# Substitutions in a minibinder against a Clostridiaceae HEAT repeat protein

A histidine projects from one helix of the target, a HEAT repeat domain-containing protein from a Clostridiaceae bacterium, and meets three side chains of an 88-residue minibinder. All structures here, and all judgments of whether binding rises, falls or holds, come from computation rather than measurement.

Target sequence: MFAVTVQKVEKWAQKKKINKLISKGLSSDNKEVRIAAISALGKCGDESAMHQLIGLLRDPDADIRCAVVEALGTMANPRSLEFVKQAMNNESDEKVREKAKWAVNQIREKIAKIEKE

Starting binder: MKEKLTEEELNAIFSSPAPVKIKINAFIAEKFGEESFYRFVKNGEISSEIIKEVMELLKELMKEYPEHKEKIEKLYKKLEEVLKKRSQ

The predicted pose of the binder on its target:
Amino acid sequence: MFAVTVQKVEKWAQKKKINKLISKGLSSDNKEVRIAAISALGKCGDESAMHQLIGLLRDPDADIRCAVVEALGTMANPRSLEFVKQAMNNESDEKVREKAKWAVNQIREKIAKIEKE
Amino acid sequence: MKEKLTEEELNAIFSSPAPVKIKINAFIAEKFGEESFYRFVKNGEISSEIIKEVMELLKELMKEYPEHKEKIEKLYKKLEEVLKKRSQ
């Protein structure tokens, strides 16, 4: 029985094992593992990953909230815009608020690009 | 009265241990659909039916995560209080 490591999360990300990233990565007791899984889901996640990331926007840990807004900005799915804006407007942590602002801009740029197409 | 959790009640759910809150989020999205999940996360809107189903899930999670049993029981009781208030 082996603990989930950041290296295992990175392997799952390379293989796009979204279900393992969620069920084992996001559920880990280790904060570094959870952050790695959040980052991985932002880069290679799908709609189910986006739902989980949106559900973590209210996490009590500012480091987790920061990772989540960054992941949503990287994913840049237009559907997440209203949730990231809400998080930005309600956020008390300066670093998280700045990252949320960056994420809002990333998503808006994606929306503008889609509308040109 | 709108079927909306208070911020304190929402924080109780989102402060749950990671495996517990991940399972709750997946459960709501999968069983009740994307729209119900988004209303819950955005505004704290959650029907008494969904709360009852989450409470049943919590009973199973106590067995799966005995190391978190006390925290799960605390959340269960808080949701039970929500249902009691809604019935009055």

That histidine, target His51, contacts Glu34, Phe37 and Tyr38 of binder helix 3. Binder helix 2 lies against target Leu26, Ser27, Gln52 and Leu56, while helix 1 reaches target Arg58 in a loop. Below, residues belong to the binder unless assigned to the target. Each mutant is made from and compared with the incumbent, the best design so far.

(1) The Ile22Pro substitution is predicted to be about neutral with respect to affinity. Ile22, in helix 2, rests against target Leu26, Gln52 and Leu56; proline keeps only the first contact and the backbone hydrogen bond to target Gln52. New contacts from Ala18, Asn25 and Ala29 may compensate. The starting design remains the incumbent.

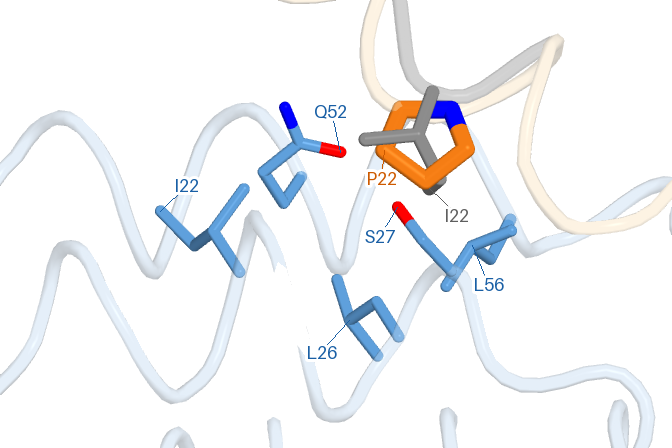
Ile22Pro near target Leu26, Gln52 and Leu56, with the old side chain gray, the new one orange and target residues blue. The close-ups each come from a single predicted structure, whose polar contacts are dashed; the text follows the consensus of the predictions, so the two can differ.

(2) Glu7Tyr with Phe14His probably makes little difference to computed binding. In helix 1, position 7 loses its salt bridge to target Arg58, while histidine still lies against that arginine. Tyr38 gains a hydrogen bond to target Arg79, possibly offsetting the loss. Neither substitution is kept.

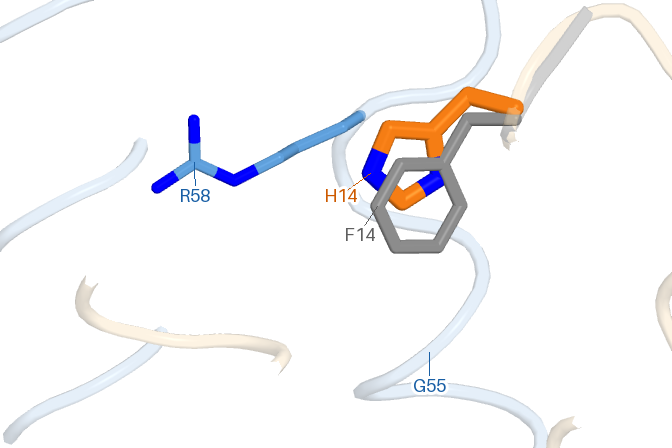
Phe14His beside target Gly55 and Arg58.

(3) Glu7Asp seems to leave predicted affinity intact. The shorter acid has no stable contact with target Arg58, which suggests that this salt bridge contributes little, as is common for solvent-exposed ion pairs. Glu7 stays.

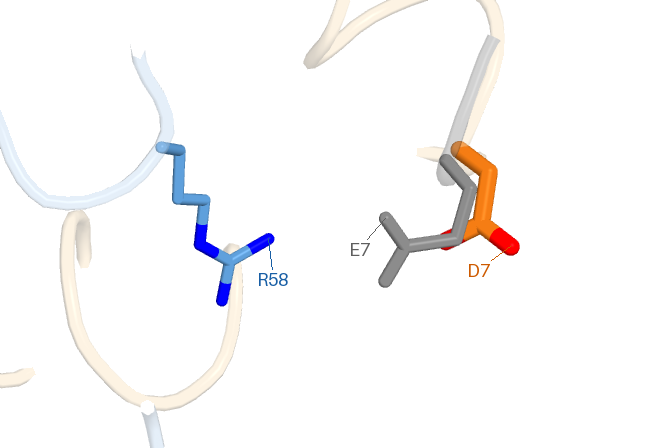
Glu7Asp and target Arg58.

(4) The Phe14Ser and Asn25Gln substitutions are together roughly neutral for modelled affinity. Serine still touches target Arg58, now joined by Leu10. In helix 2, Asn25 only grazes target Gln52 and Gly55, whereas the longer glutamine hydrogen-bonds to the former and rests on the latter. These gains may balance the lost ring, and the incumbent stands.

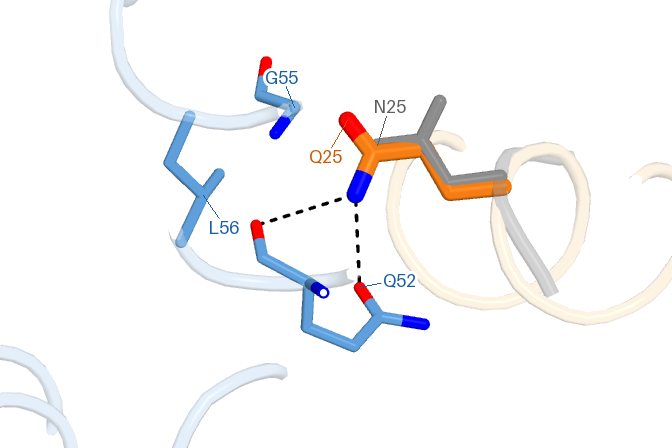
Asn25Gln near target Gln52, Gly55 and Leu56.

(5) Glu7Gln with Ile22Glu probably impairs computed binding severely. Position 7 loses its salt bridge, and position 22 trades its packing against target Leu26, Gln52 and Leu56 for a contact with the target's own Ile22. Earlier mutants tolerate similar losses, so a charge beside the hydrophobic leucines is the likelier cause, though it is not tested alone. The pair is discarded.

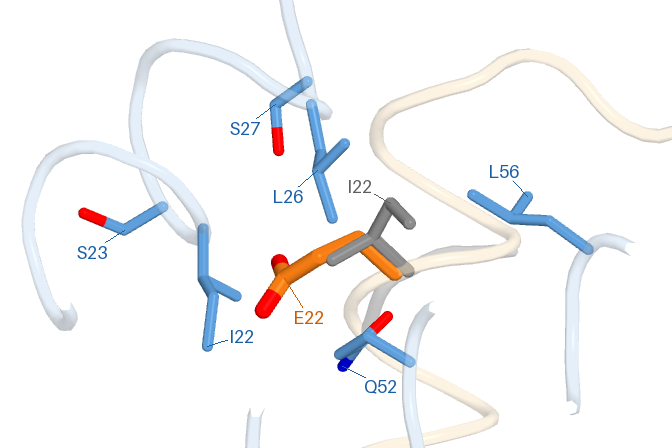
Binder Ile22Glu among target Ile22, Leu26, Gln52 and Leu56.

(6) Asn25Asp seems to diminish predicted affinity. Both side chains merely brush target Gln52 and Gly55, but Lys21 exchanges its salt bridge to target Asp59 and its contact with target Leu56 for a hydrogen bond to the target Gly55 backbone. The new carboxylate, one helical turn away, may draw the lysine from its partner. Asn25 is retained.

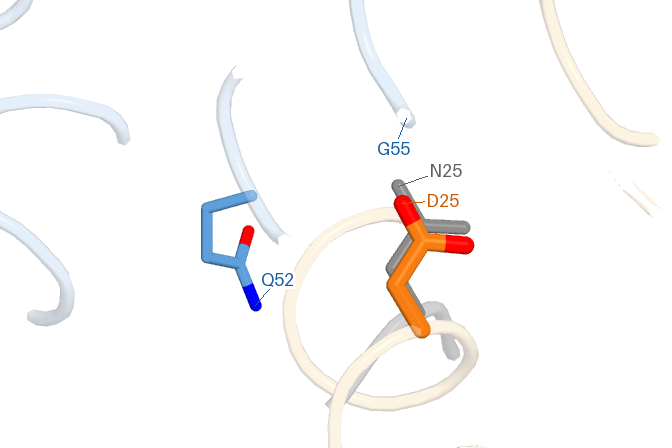
Asn25Asp beside target Gln52 and Gly55.

(7) The Phe37Gln and Lys42Ser substitutions greatly reduce predicted affinity. In the incumbent, Phe37 lies against target His51, and Lys42, also in helix 3, pairs with target Glu82 and leans on target Phe83. The mutant cannot be placed reliably on the target, so its contacts are unknown and the two effects cannot be separated. Both are dropped.

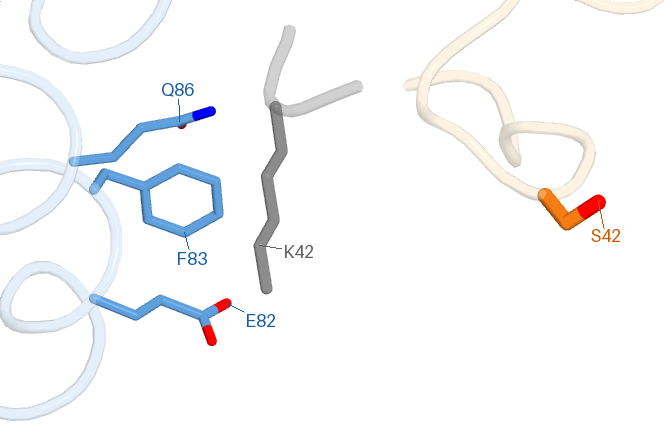
Lys42Ser near target Glu82, Phe83 and Gln86, with the mutant superimposed on the incumbent's pose.

(8) Phe37Leu probably weakens modelled binding by a wide margin. Leucine still touches target His51, so the contacts do not explain the loss. A flat aromatic ring may fit the imidazole in a way that a branched aliphatic chain cannot. Phe37 stays.

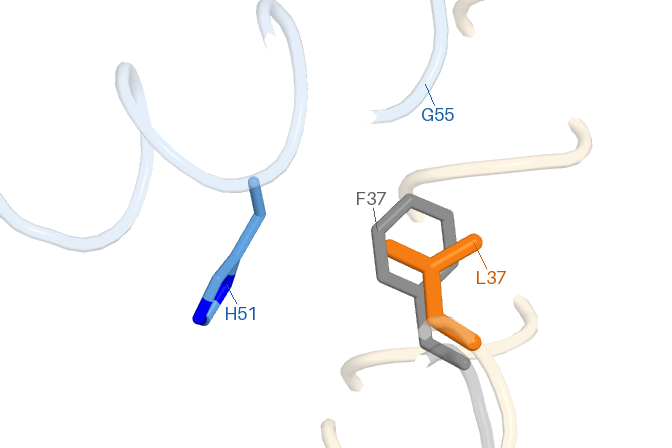
Phe37Leu beside target His51 and Gly55.

(9) Leu10Trp seems to leave computed affinity about where it is. Leucine, in helix 1, scarcely reaches target Arg58; tryptophan lies against it, and Asn11 adds a hydrogen bond to it, while Tyr38 loses its packing with target Arg79. The extra contact brings no net benefit, and the substitution is not adopted.

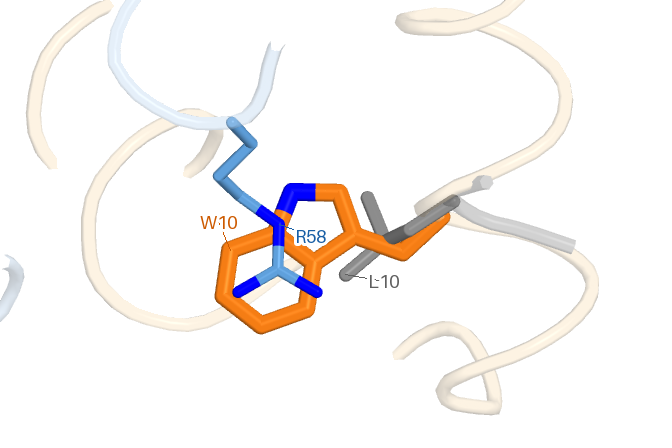
Leu10Trp and target Arg58.

(10) The Ala18Arg substitution is predicted to reduce affinity sharply. Alanine, in helix 2, sits against target Ser27. Arginine adds a hydrogen bond to the target Ser28 backbone and a salt bridge to target Asp29, but brings its positive charge close to target Arg34. Ile22 also loses target Leu56, and Tyr38 loses its hydrogen bond to target His51. Repulsion and bulk plausibly outweigh the new bonds, and the mutant is rejected.

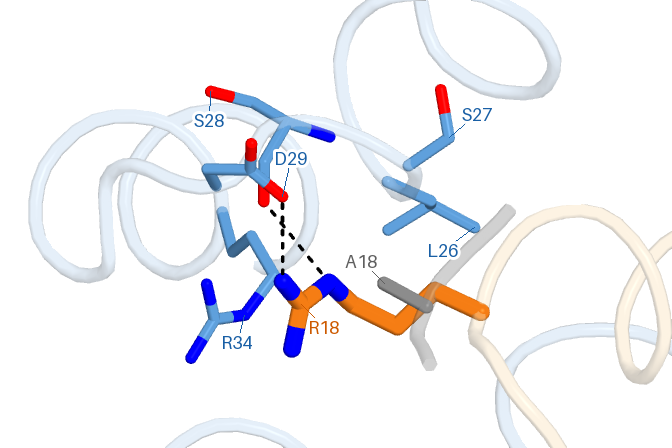
Ala18Arg near target Ser27, Ser28, Asp29 and Arg34.

(11) Phe14Tyr probably improves binding, as computed. Tyrosine covers target Arg58 as phenylalanine does. Elsewhere, Tyr38 switches from packing against target Arg79 to hydrogen bonding with it, and Lys21 leaves target Leu56. A more polar ring may suit the charged loop, but the contacts do not clearly account for the gain. This mutant becomes the incumbent.

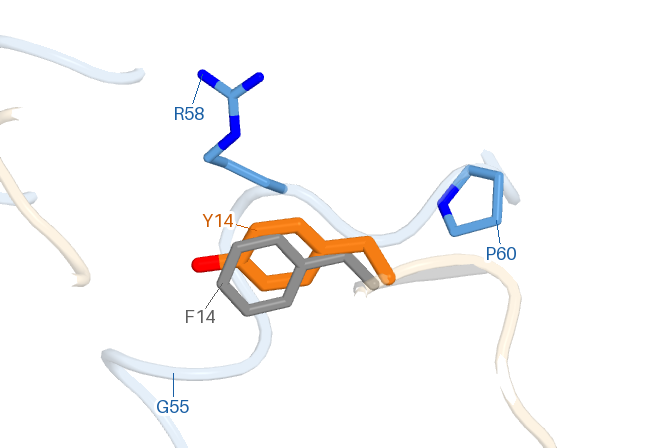
Phe14Tyr beside target Gly55, Arg58 and Pro60.

(12) Lys21Arg seems to lower modelled affinity. Either residue forms a salt bridge from helix 2 to target Asp59, but arginine also approaches target Arg34. Lysine apparently reaches the acid without incurring that repulsion, and it is retained.

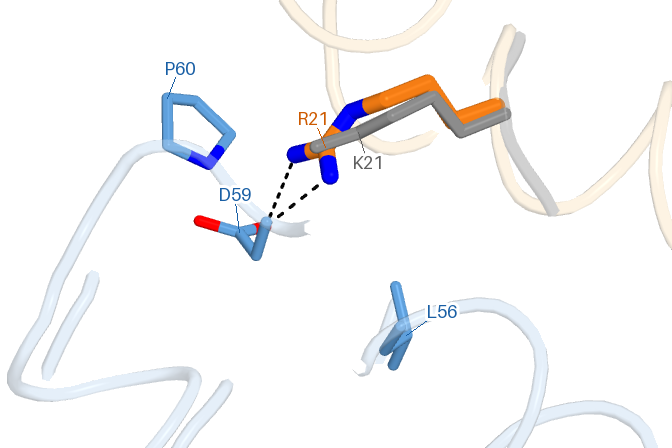
Lys21Arg near target Leu56, Asp59 and Pro60.

(13) The Ala18Trp and Asn25Val substitutions greatly reduce expected affinity. Tryptophan extends beyond target Ser27 to target Leu26, Arg34, Asp59 and Ile64, and valine settles against target Gln52 and Gly55. However, Pro19 loses target Ser27 and Glu34 loses target His51. The large indole may displace the binder, although valine could also be responsible. Neither is kept.

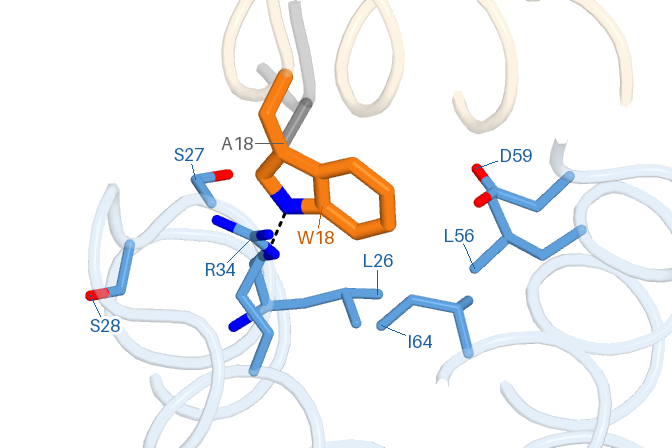
Ala18Trp among target Leu26, Ser27, Arg34, Asp59 and Ile64.

(14) Lys42Asn probably impairs predicted binding severely. Asparagine still touches target Phe83 and makes hydrogen bonds to target Gln86 and, through its backbone, target Arg58. The salt bridge to target Glu82 disappears, as do the Tyr38 bond to target Arg79 and the Val41 contact with target Phe83. A short neutral amide appears unable to replace a long cationic chain here, and Lys42 stays.

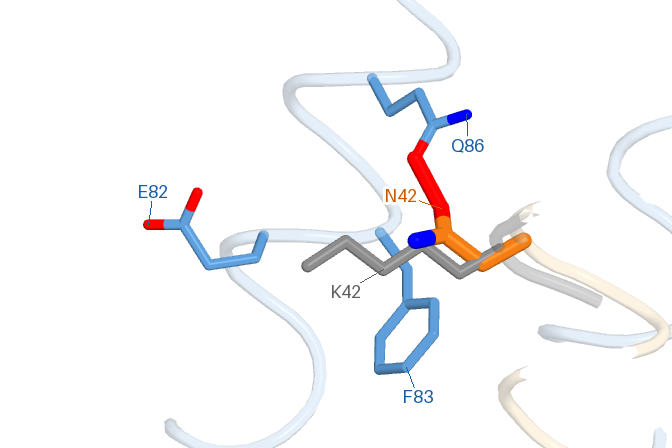
Lys42Asn beside target Glu82, Phe83 and Gln86.

(15) Phe37Leu, now in the Tyr14 background, again seems to diminish computed affinity greatly. Contact with target His51 persists, while Tyr38 reverts from hydrogen bonding to packing with target Arg79. The repeated loss strengthens the inference that the ring itself matters. The incumbent is unchanged.

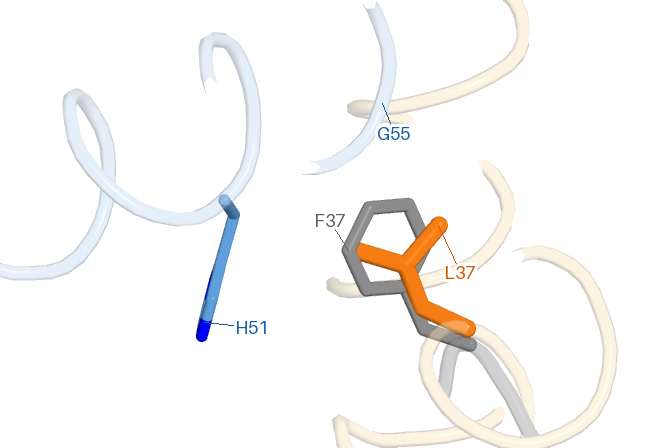
Phe37Leu with target His51 and Gly55.

(16) The Asn25Ser and Val41Ile substitutions are predicted to reduce affinity steeply. Serine, like asparagine, only skims target Gln52 and Gly55, and isoleucine in helix 3 meets target Ile54 and Phe83 as valine does. The contacts offer no explanation; crowding by the larger isoleucine is possible, but its effect is not isolated. The pair is discarded.

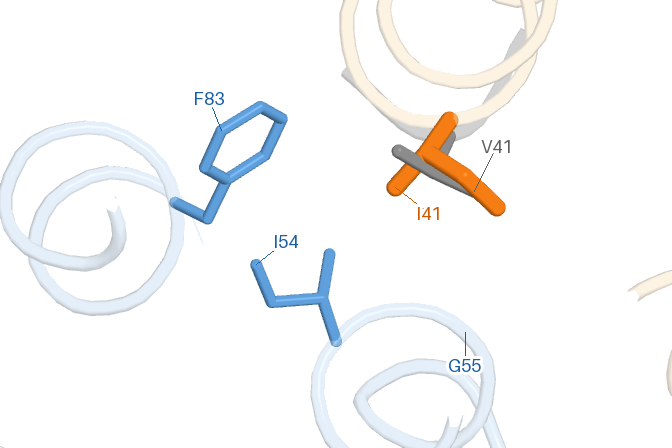
Val41Ile near target Ile54, Gly55 and Phe83.

(17) Ala18Pro with Ala29Ile seems to enhance modelled affinity. Proline keeps the contact with target Ser27 and reaches target Arg34 without adding charge. Further along helix 2, isoleucine lies against target His51, which alanine hardly reaches, and Asn25 gains a hydrogen bond to target Gln52. Modest nonpolar additions may fill gaps at both sites, though neither can be credited alone. Both are carried forward.

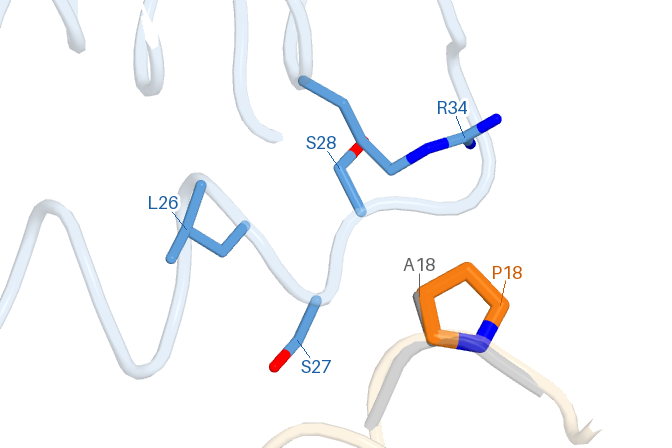
Ala18Pro beside target Leu26, Ser27, Ser28 and Arg34.

The best design overall combines Phe14Tyr, Ala18Pro and Ala29Ile. Its predicted binding is far better than that of the starting design, and its interface is modelled with confidence.

Final binder: MKEKLTEEELNAIYSSPPPVKIKINAFIIEKFGEESFYRFVKNGEISSEIIKEVMELLKELMKEYPEHKEKIEKLYKKLEEVLKKRSQ

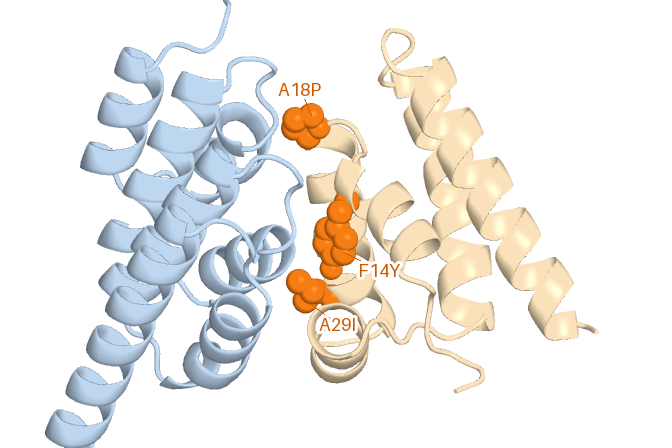
The final complex, with the target pale blue, the binder pale orange and the side chains introduced by Phe14Tyr, Ala18Pro and Ala29Ile as orange spheres.

The predictions favor a binder that surrounds target His51 with an aromatic ring at position 37, accompanied by Ile29, Glu34 and Tyr38. They also favor lysine at 42 for target Glu82 and Phe83, lysine at 21 for target Asp59, and tyrosine at 14 against target Arg58. Evidence drawn mostly from paired substitutions supports a nonpolar residue at 22, valine at 41, and a compact, uncharged residue at 18, with Pro18 and Ile29 best taken together. Positions 7 and 10 tolerate the changes tried.

The predictions disfavor leucine at 37, a short neutral residue at 42, acids at 25 and probably 22, and arginine at 18 or 21, near target Arg34. Large side chains at 18 are also best avoided, since both mutants carrying one gain local contacts while losing established ones elsewhere.